The target was a BON domain-containing protein from unclassified Elusimicrobiota, possibly a single domain of it.

Target sequence: MVDFSRKMDWQINNNVKVELVKRWINVQKLSISSIKGNVEIKGEIEFTGKLAQDKDRTAILNFLKMTDLALRGISNVRSVKWNITGWQRVGNRWIQTTEGQKKEAQQKETVKEQEHGGE

Starting antibody Fv, numbered sequentially along each chain: VH: QVQLQQSGAELVKPGASVKLSCTPSGFTVTDRYIQWVKQRPEQGLEWIGRIDADDGETKYDPKFQGKATITADTSSNTAYLQLSSLTSEDTAVYYCASGYKTEPFRRLLEYWGQGTTVTVSS VL: DIEMTQSPSSLGVSVGEKVTMSCKSSQNLYYEQLNEDLLAWYQQKPGQSPKLLIYWSAFQQSGVPDRFTGTGSGTDFTLTISSVKAEDLAVYYCQQAFSYPLTFGAGTKLELK

Modelled complex:
């Protein structure tokens, strides 16, 4: 007999992945896990769509807040913990870490020209 | 609750044009792609194309280039499929369908309308 | 264009029987960004519009009974109904969601004996 806790965690993982993709997040470099409804998201978060183009720090912070709230609303989710590069949740707020600020500054200095890809 | 309401059945003559409508409820026509699928009697499903109502961008199966024109009107919250120069080969049920615009959801047909029957007869 | 080949074209079964049906694509459907294959399954009951059952090869759409499962990867995919019910009488279509133009298989018609 399959443990109901394991089946529940598999569904949570799927629902979290679907929610992130629906919110224009590239999940390739993320690891999503759930143990008895306690979700952990690790790795490097990459945005697609409008946030990737604008790189507006305030818009990204608000987006992360709204995404976190949405994940906490998924059935059977007990908690959501983030361990992602450059961003951190502090209580009910989000900040860009010092590592994230340094990475953004270095990226701006080294990139002079970008090719535009269509899709 | 997401639904797609399509216009009623059409009986038309060869050489004419017809314009079918698809009106979402539970979301705004700009929130998702609206896609169109053809199903002839005794035939399977053929994807015609889709529209992003936000900027009017369309994509079509090359087989329907020149036959089908997909448009949207944001003020009426409605997408349209126009079929021109109708022949008996155009007799079919036409479905609209929707899904999220995000990659890779944009190529899934998550919710379907009830279908509109177009009959081309002389 | 990606060609989708379904087999068998029709299948006669009894209530309670396990059913499998095949879908093969002419190209690999693996989408590296997701680590999933972009293959969907639809059910079309007589007189009704198609209904999404399975997406990304194995993800079950909300409201779909657990008896419907998708498996497979790359170019070879299977839809399984673990214990057929009378209400499962339908044509089942696969669809590649990998590239435009979107293409469907010809369908597998499930008939009760």
């Amino acid at each position: 007999m399959v443990d109901f806790s394991r089946k529940m965690d598999w569904q949570i993982n799927n629902n979290v992945k679907v929610e992130l993709v629906k919110r224009w997040i590239n999940v390739q470099k993320l690891s999503i896990s759930s143990i008895k409804g306690n979700v952990e998201i690790k790795g490097e978060i990459e945005f697609t769509g409008k946030l990737a183009q604008d790189k507006d720090r305030t818009a990204i912070l608000n987006f992360l807040k709204m995404t976190d709230l949405a994940l906490r609303g998924i059935s059977n989710v007990r908690s959501v913990k983030w361990n992602i590069t450059g961003w951190q949740r502090v209580g009910n707020r989000w900040i860009q870490t010092t590592e994230g600020q340094k990475k953004e500054a270095q990226q701006k200095e080294t990139v002079k020209e970008q090719e535009h890809g269509g899709e | 609750q997401v639904q797609l309401q399509q216009s009623g059945a059409e009986l038309v003559k060869p050489g004419a044009s017809v314009k079918l409508s698809c009106t979402p409820s539970g979301f705004t026509v700009t929130d998702r792609y609206i896609q169109w699928v053809k199903q002839r009697p005794e035939q399977g499903l053929e994807w015609i194309g889709r529209i992003d109502a936000d900027d009017g961008e369309t994509k079509y199966d090359p087989k329907f280039q020149g036959k089908a024109t997909i448009t949207a009107d944001t003020s009426s919250n409605t997408a349209y499929l126009q079929l021109s120069s109708l022949t008996s080969e155009d007799t079919a049920v036409y479905y609209c369908a929707s899904g999220y615009k995000t990659e890779p959801f944009r190529r899934l047909l998550e919710y379907w309308g009830q279908g509109t029957t177009v009959t081309v007869s002389s | 264009d990606i060609e989708m080949t379904q087999s068998p074209s029709s299948l006669g079964v009894s209530v309670g029987e396990k059913v499998t049906m095949s879908c093969k694509s002419s190209q690999n459907l693996y989408y590296e960004q997701l680590n999933e294959d972009l293959l969907a399954w639809y059910q079309q009951k007589p007189g009704q519009s198609p209904k999404l059952l399975i997406y990304w090869s194995a993800f079950q759409q909300s409201g779909v009974p657990d008896r419907f499962t998708g498996t497979g990867s790359g170019t070879d995919f299977t839809l399984t109904i673990s214990s057929v019910k009378a209400e499962d009488l339908a044509v089942y279509y696969c669809q590649q969601a990998f590239s435009y133009p979107l293409t469907f298989g010809a369908g597998t018609k499930l008939e009760l004996k």

All structures and effects on binding were computed, and none was measured by experiment.

## Mutant 1: VL Tyr55Gly

In simulations of the complex, the VL Tyr55Gly mutant was predicted to bind less favorably than the starting design, which remained the incumbent. Tyr55, a framework residue, had rested against Val18 on a target helix. The mutant could not be placed reliably on the target. Glycine has no side chain, so the substitution probably uncovered a hydrophobic surface that the ring had shielded.

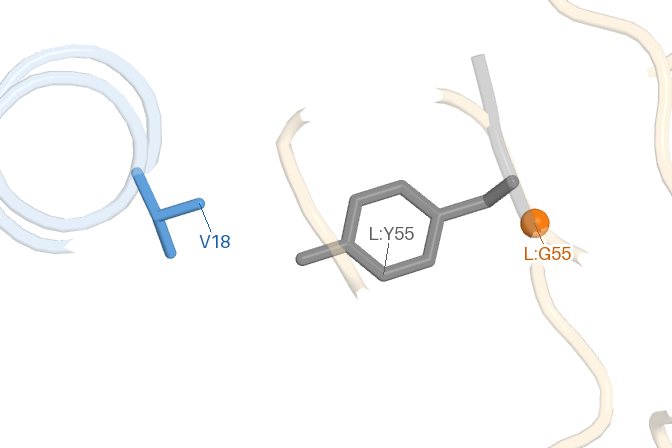
VL Tyr55Gly beside target Val18, with the old side chain in gray, the new residue in orange and the target in blue. The close-ups each come from a single predicted structure, whose polar contacts are dashed; the text goes by what most predictions agree on, which may be fewer bonds.

## Mutant 2: VL Glu36Ile

With VL Glu36Ile, the binder was predicted to hold the target less firmly, and the incumbent stayed. Glu36, in CDR-L1, had formed a salt bridge with target Lys17. Isoleucine offers no charge to pair with a lysine, which plausibly explained both the decline and the lack of a well-defined binding mode.

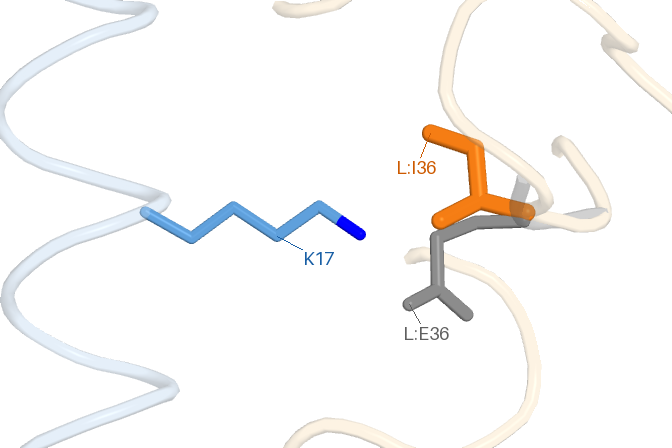
VL Glu36Ile near target Lys17, with the mutant laid onto the earlier design's pose.

## Mutant 3: VH Phe105Leu and VL Gln33Met

VH Phe105Leu with VL Gln33Met improved predicted binding, and this mutant became the incumbent. In CDR-H3, Phe105 had lain against target Val18, Val21 and Lys22, and the smaller, still hydrophobic leucine kept Val21 and Lys22. In CDR-L1, Gln33 had shared a backbone-to-backbone hydrogen bond with target Gln28, whereas methionine only grazed Asn26, Val27 and Gln28. These contacts did not explain the gain, and neither substitution could be credited alone.

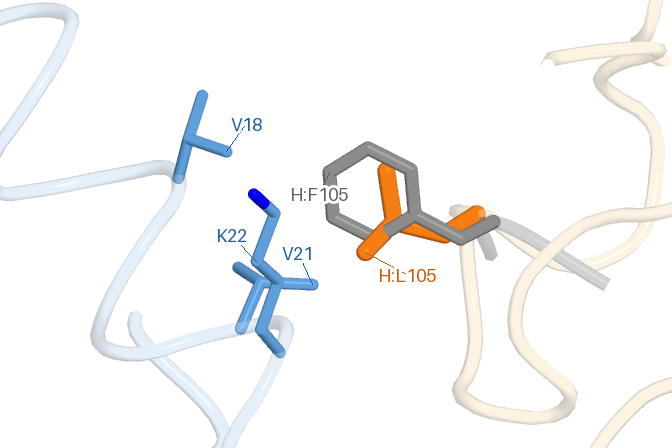
VH Phe105Leu with target Val18, Val21 and Lys22.

## Mutant 4: VH Tyr100Asn and VL Leu34Met

The combination of VH Tyr100Asn and VL Leu34Met was expected to weaken the complex greatly and was dropped. Tyr100, in CDR-H3, had leaned on target Lys22. Leu34, in CDR-L1, had touched target Lys17 and hydrogen-bonded to it through the backbone. No dependable pose emerged. Asparagine may have been too small and polar to cover the lysine's hydrocarbon stem, or the longer methionine may have fitted poorly.

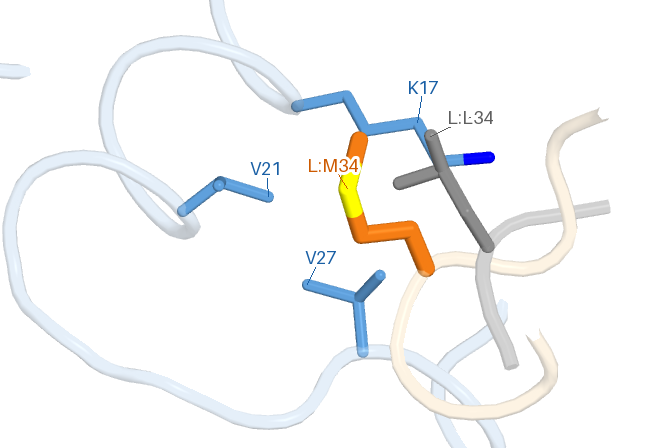
VL Leu34Met with target Lys17, Val21 and Val27.

## Mutant 5: VH Leu105Ala and VL Phe59Thr

The mutant carrying VH Leu105Ala and VL Phe59Thr was computed to bind far less favorably than the incumbent, which was retained. Leu105 had covered target Val21 and Lys22, while Phe59, in CDR-L2, had covered Asn14 and Val18. The mutant's position on the target was uncertain. Both substitutions took nonpolar bulk away from the same helix, a likely cause of the loss, though their shares could not be separated.

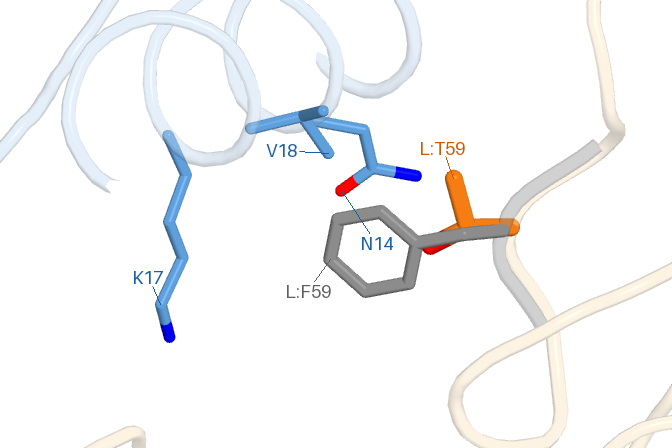
VL Phe59Thr near target Asn14, Lys17 and Val18, with the mutant laid onto the earlier design's pose.

## Mutant 6: VL Glu32Leu and VL Tyr55Thr

With VL Glu32Leu and VL Tyr55Thr, the modelled binder held the target much less firmly, so neither was kept. Glu32, in CDR-L1, had only brushed target Gln28, whereas Tyr55 had sat against Val18. No trustworthy arrangement was found for the mutant. Losing the tyrosine ring was a reasonable suspect, given the glycine result, but a hydrophobic leucine beside the polar Gln28 could also have contributed.

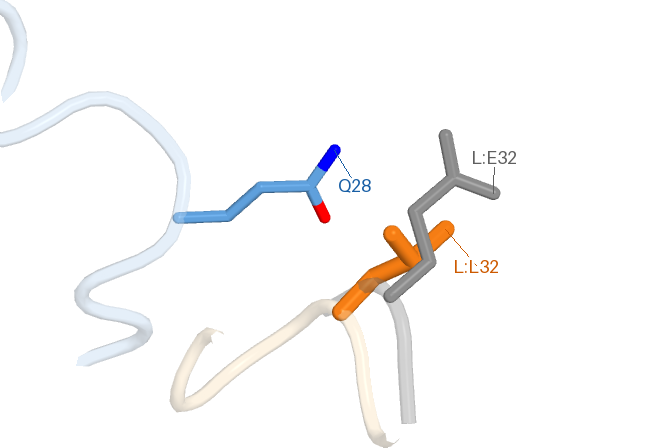
VL Glu32Leu beside target Gln28.

## Mutant 7: VL Asn35Met and VL Phe59Tyr

VL Asn35Met together with VL Phe59Tyr impaired predicted binding, leaving the incumbent in place. Asn35, in CDR-L1, had made glancing contact with target Lys17 and Gln28, and Phe59 had lain over Asn14 and Val18. The mutant did not settle into a clear pose. Tyrosine preserved the ring, so its added hydroxyl may have been awkward to accommodate, or methionine may have disturbed the CDR-L1 loop.

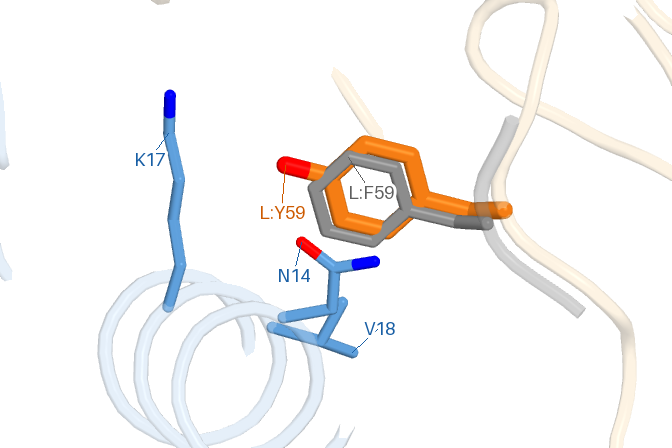
VL Phe59Tyr with target Asn14, Lys17 and Val18.

## Mutant 8: VH Thr102Asp

VH Thr102Asp was expected to weaken the complex severely and was set aside. Thr102, in CDR-H3, had hydrogen-bonded to the backbone of target Val21 and nestled against Trp24, in the loop after the helix. The aspartate mutant could not be positioned with confidence. Burying a charge is costly, and a carboxylate probably suited neither the tryptophan ring nor the nearby backbone carbonyl.

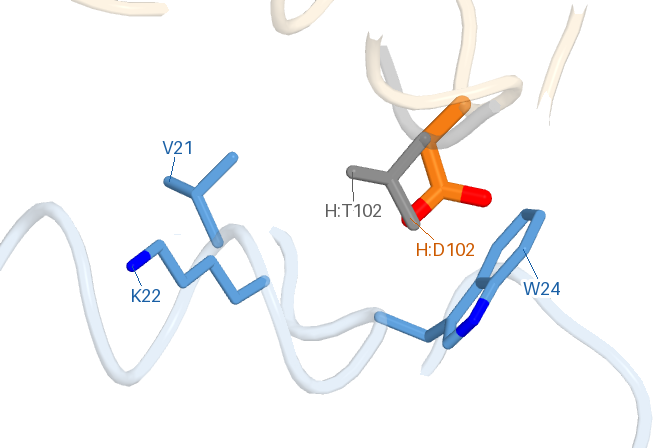
VH Thr102Asp near target Val21, Lys22 and Trp24, with the mutant laid onto the earlier design's pose.

## Mutant 9: VH Tyr100His and VL Leu34Trp

The mutant with VH Tyr100His and VL Leu34Trp was predicted to bind far less favorably than the incumbent and was discarded. Tyr100 had met target Lys22 and Leu34 had met Lys17, but no reliable pose remained to show what replaced those contacts. Histidine offers a smaller, more polar ring than tyrosine, and tryptophan needs much more room than leucine. As in mutant 4, either position could have been responsible.

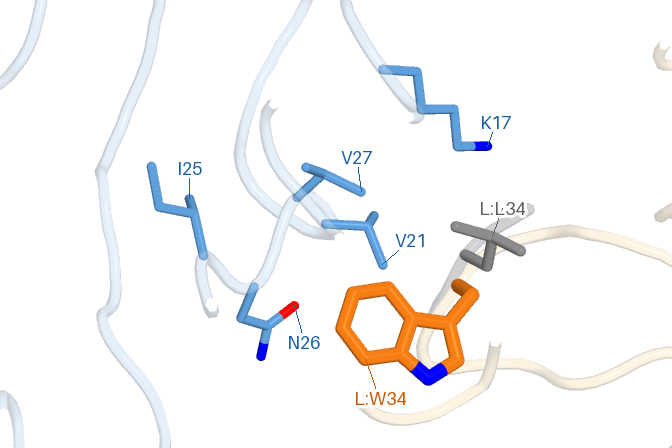
VL Leu34Trp with target Lys17, Val21, Ile25, Asn26 and Val27.

## Mutant 10: VL Leu34Trp and VL Tyr55Phe

With VL Leu34Trp and VL Tyr55Phe, the binder was predicted to hold the target far less firmly, and the incumbent stood. Leu34 had engaged target Lys17 and Tyr55 had engaged Val18, whereas the mutant's placement was unresolved. Phenylalanine removed only a hydroxyl, so crowding by tryptophan, shared with mutant 9, was the simpler inference. A role for that hydroxyl could not be excluded.

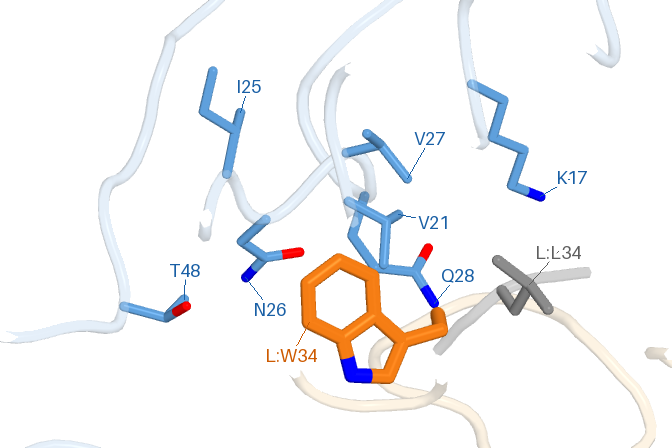
VL Leu34Trp among target residues including Lys17, Val21, Val27, Gln28 and Thr48.

## Mutant 11: VH Thr102Pro

VH Thr102Pro improved computed binding and gave a new incumbent. Proline gave up threonine's hydrogen bond to the backbone of target Val21, kept the contact with Trp24, and fitted against Val21 and Lys22 as well. The hydrogen bond was therefore dispensable. Taken with the aspartate result, this suggested that the site favored a compact, uncharged residue with nonpolar surface. Proline may also have stiffened CDR-H3 in a useful shape.

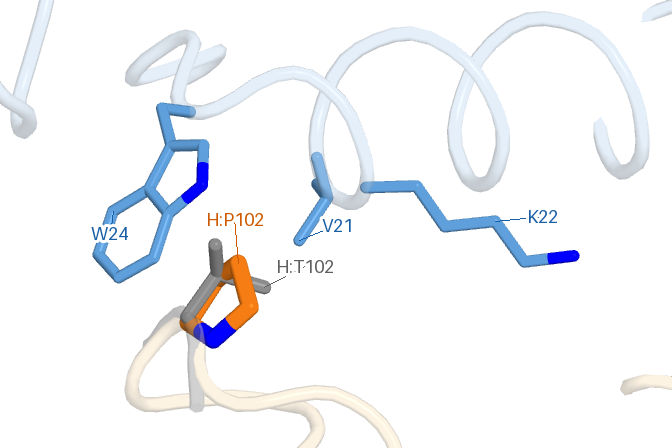
VH Thr102Pro with target Val21, Lys22 and Trp24.

## Mutant 12: VL Phe59Ile

VL Phe59Ile was expected to weaken the complex and was not carried forward. In the incumbent, Phe59 had spanned target Asn14, Lys17 and Val18, but isoleucine reached only Asn14. Hydrophobicity alone was apparently not enough, and the broad, flat ring probably mattered for bridging neighboring turns of the helix. The earlier tyrosine mutant, with its second substitution, had not tested this cleanly.

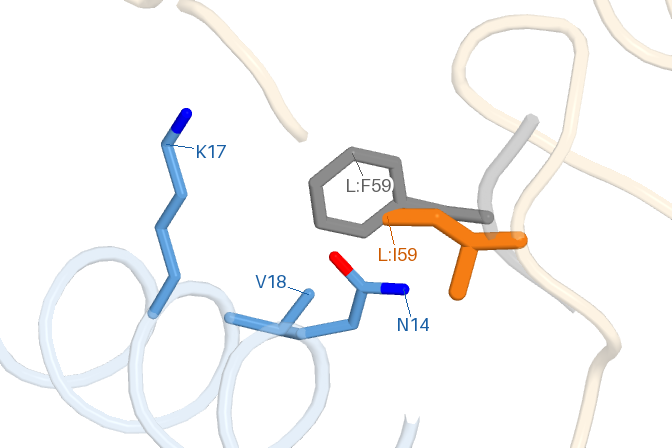
VL Phe59Ile with target Asn14, Lys17 and Val18.

## Mutant 13: VL Met33Arg and VL Trp56Glu

In simulations, the mutant with VL Met33Arg and VL Trp56Glu showed far less favorable predicted binding, so the incumbent was unchanged. Met33 had only skimmed target Asn26 and Gln28, while Trp56, in CDR-L2, had covered Val18 and Val21. No convincing pose was obtained. Facing two valines with a carboxylate in place of a large aromatic ring seemed the likelier cause, although the arginine was not tested separately.

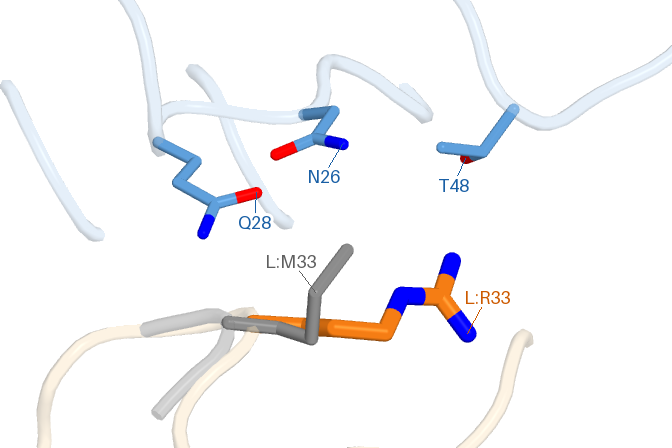
VL Met33Arg near target Asn26, Gln28 and Thr48, with the mutant laid onto the earlier design's pose.

## Mutant 14: VH Leu105Val and VL Tyr55Asp

With VH Leu105Val and VL Tyr55Asp, the predicted hold on the target was much weaker, and both were dropped. Leu105 had rested on target Val21 and Lys22, and Tyr55 on Val18. The mutant's binding mode was indeterminate. Valine may have been too short to reach the helix, while aspartate would have brought a charge to its hydrophobic face. Either or both could have caused the decline.

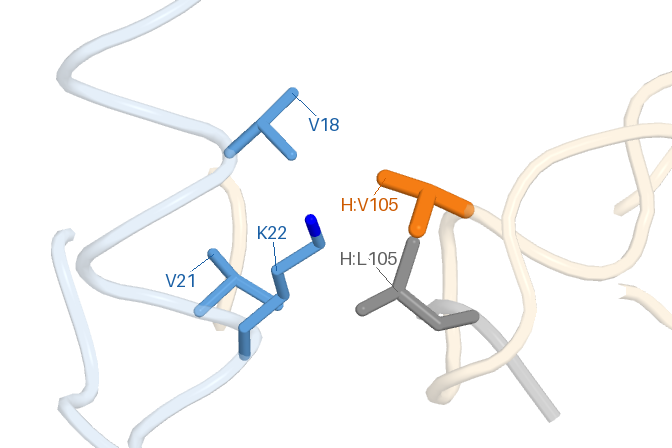
VH Leu105Val with target Val18, Val21 and Lys22.

## Mutant 15: VH Glu103Pro and VL Glu32Ser

VH Glu103Pro combined with VL Glu32Ser improved predicted binding, and the mutant took over as incumbent. Glu103, in CDR-H3, had made no consistent target contact, but proline settled against Trp24, a pairing that often suits aromatic rings. Where Glu32 had only brushed target Gln28, Ser32 made a backbone hydrogen bond to it.

Contacts also appeared at the target's C-terminus: VH Arg107 touched Gly118 and hydrogen-bonded to its backbone, and VL Tyr100 lay against Glu119. The gain could not be assigned to any one change.

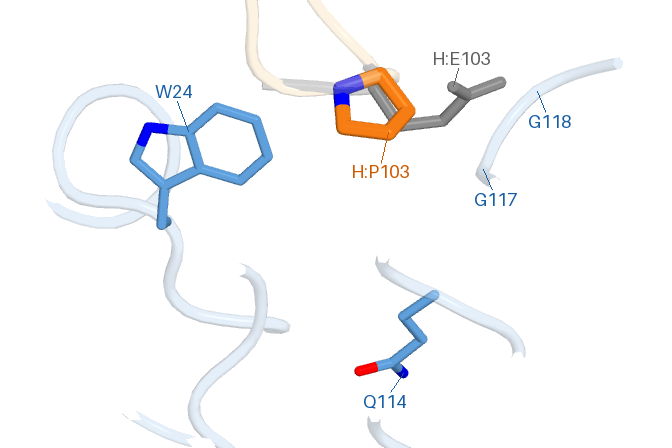
VH Glu103Pro with target Trp24, Gln114, Gly117 and Gly118, with the old binder laid onto the new pose.

## Mutant 16: VL Met33Thr and VL Tyr100Lys

VL Met33Thr with VL Tyr100Lys was expected to leave the complex about as stable as before, so the incumbent was kept. Methionine had grazed target Asn26, Val27, Gln28 and Gln114, whereas threonine rested more fully on Gln28. In CDR-L3, lysine only skimmed target Glu119, forming no salt bridge where tyrosine had lain. VH Arg107 also stopped nestling against Gly118. Either these contacts mattered little or the gains and losses cancelled.

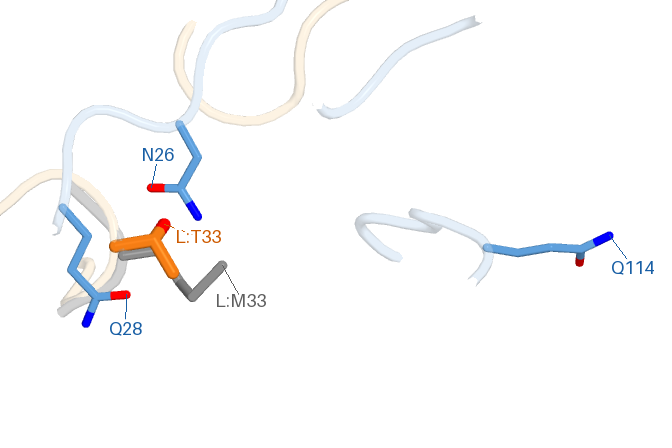
VL Met33Thr with target Asn26, Gln28 and Gln114.

## Mutant 17: VH Ile34Met and VL Leu34Val

The mutant with VH Ile34Met and VL Leu34Val was predicted to bind more favorably than the incumbent and replaced it. VH position 34, in CDR-H1, made no consistent target contact with either residue. VL Val34 kept the backbone hydrogen bond to target Lys17 but rested against Val27 instead of the lysine. VL Met33 gained a backbone-to-backbone hydrogen bond with Gln28, while VH Arg107 lost its contacts with Gly118.

The shorter valine may have let CDR-L1 sit more snugly, consistent with the poorer mutants carrying methionine or tryptophan there. An indirect effect of VH Met34 remained possible.

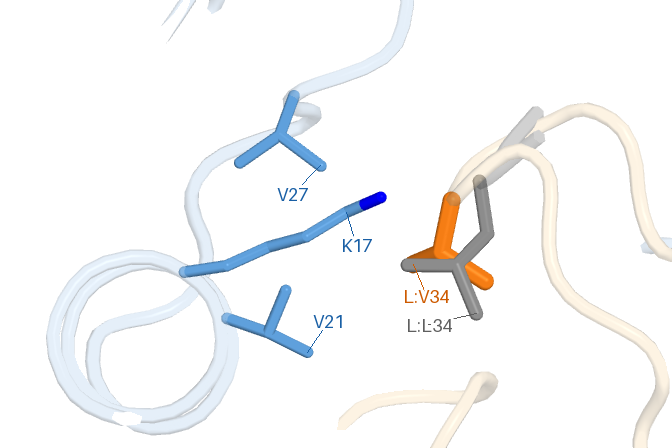
VL Leu34Val with target Lys17, Val21 and Val27.

## The final design

Mutant 17 was the best overall, with a confidently modelled interface and far better predicted binding than the start. It carried VH Ile34Met, Thr102Pro, Glu103Pro and Phe105Leu, along with VL Glu32Ser, Gln33Met and Leu34Val.

Final sequence: VH: QVQLQQSGAELVKPGASVKLSCTPSGFTVTDRYMQWVKQRPEQGLEWIGRIDADDGETKYDPKFQGKATITADTSSNTAYLQLSSLTSEDTAVYYCASGYKPPPLRRLLEYWGQGTTVTVSS VL: DIEMTQSPSSLGVSVGEKVTMSCKSSQNLYYSMVNEDLLAWYQQKPGQSPKLLIYWSAFQQSGVPDRFTGTGSGTDFTLTISSVKAEDLAVYYCQQAFSYPLTFGAGTKLELK

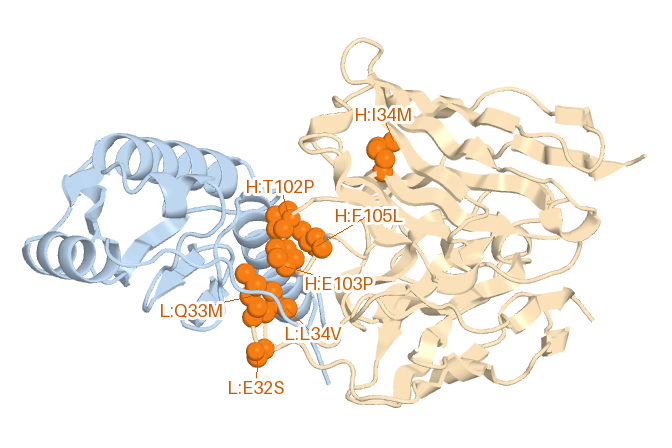
The whole final complex, with the target in pale blue, the binder in pale orange and side chains that differ from the start as orange spheres.

## What the target wanted from a binder

The predictions favored aromatic cover for the target helix from Asn14 to Val21, supplied by VL Tyr55, Trp56 and Phe59. Around target Val21, Lys22 and Trp24, they favored compact nonpolar residues: prolines at VH 102 to 104 and leucine at VH 105. VH Tyr100 lay against Lys22 and VH Lys101 against Trp24.

The favored design also paired target lysines with acidic residues, Lys17 with VL Glu36 and Lys7 with the untested framework residue VL Asp66. Its CDR-L1 made backbone hydrogen bonds to Lys17 and Gln28, with a small hydrophobic side chain at VL 34 against Val27. Contacts with the target's C-terminus came and went and seemed a poor foundation.

The clearest things to avoid, each tested alone, were removing the ring at VL 55 or 59, losing the acid at VL 36, and placing aspartate at VH 102. With less certainty, because the substitutions came in pairs, the predictions also disfavored larger residues at VL 34, residues smaller than leucine at VH 105, replacing VH Tyr100, and acidic side chains facing target Val18 and Val21.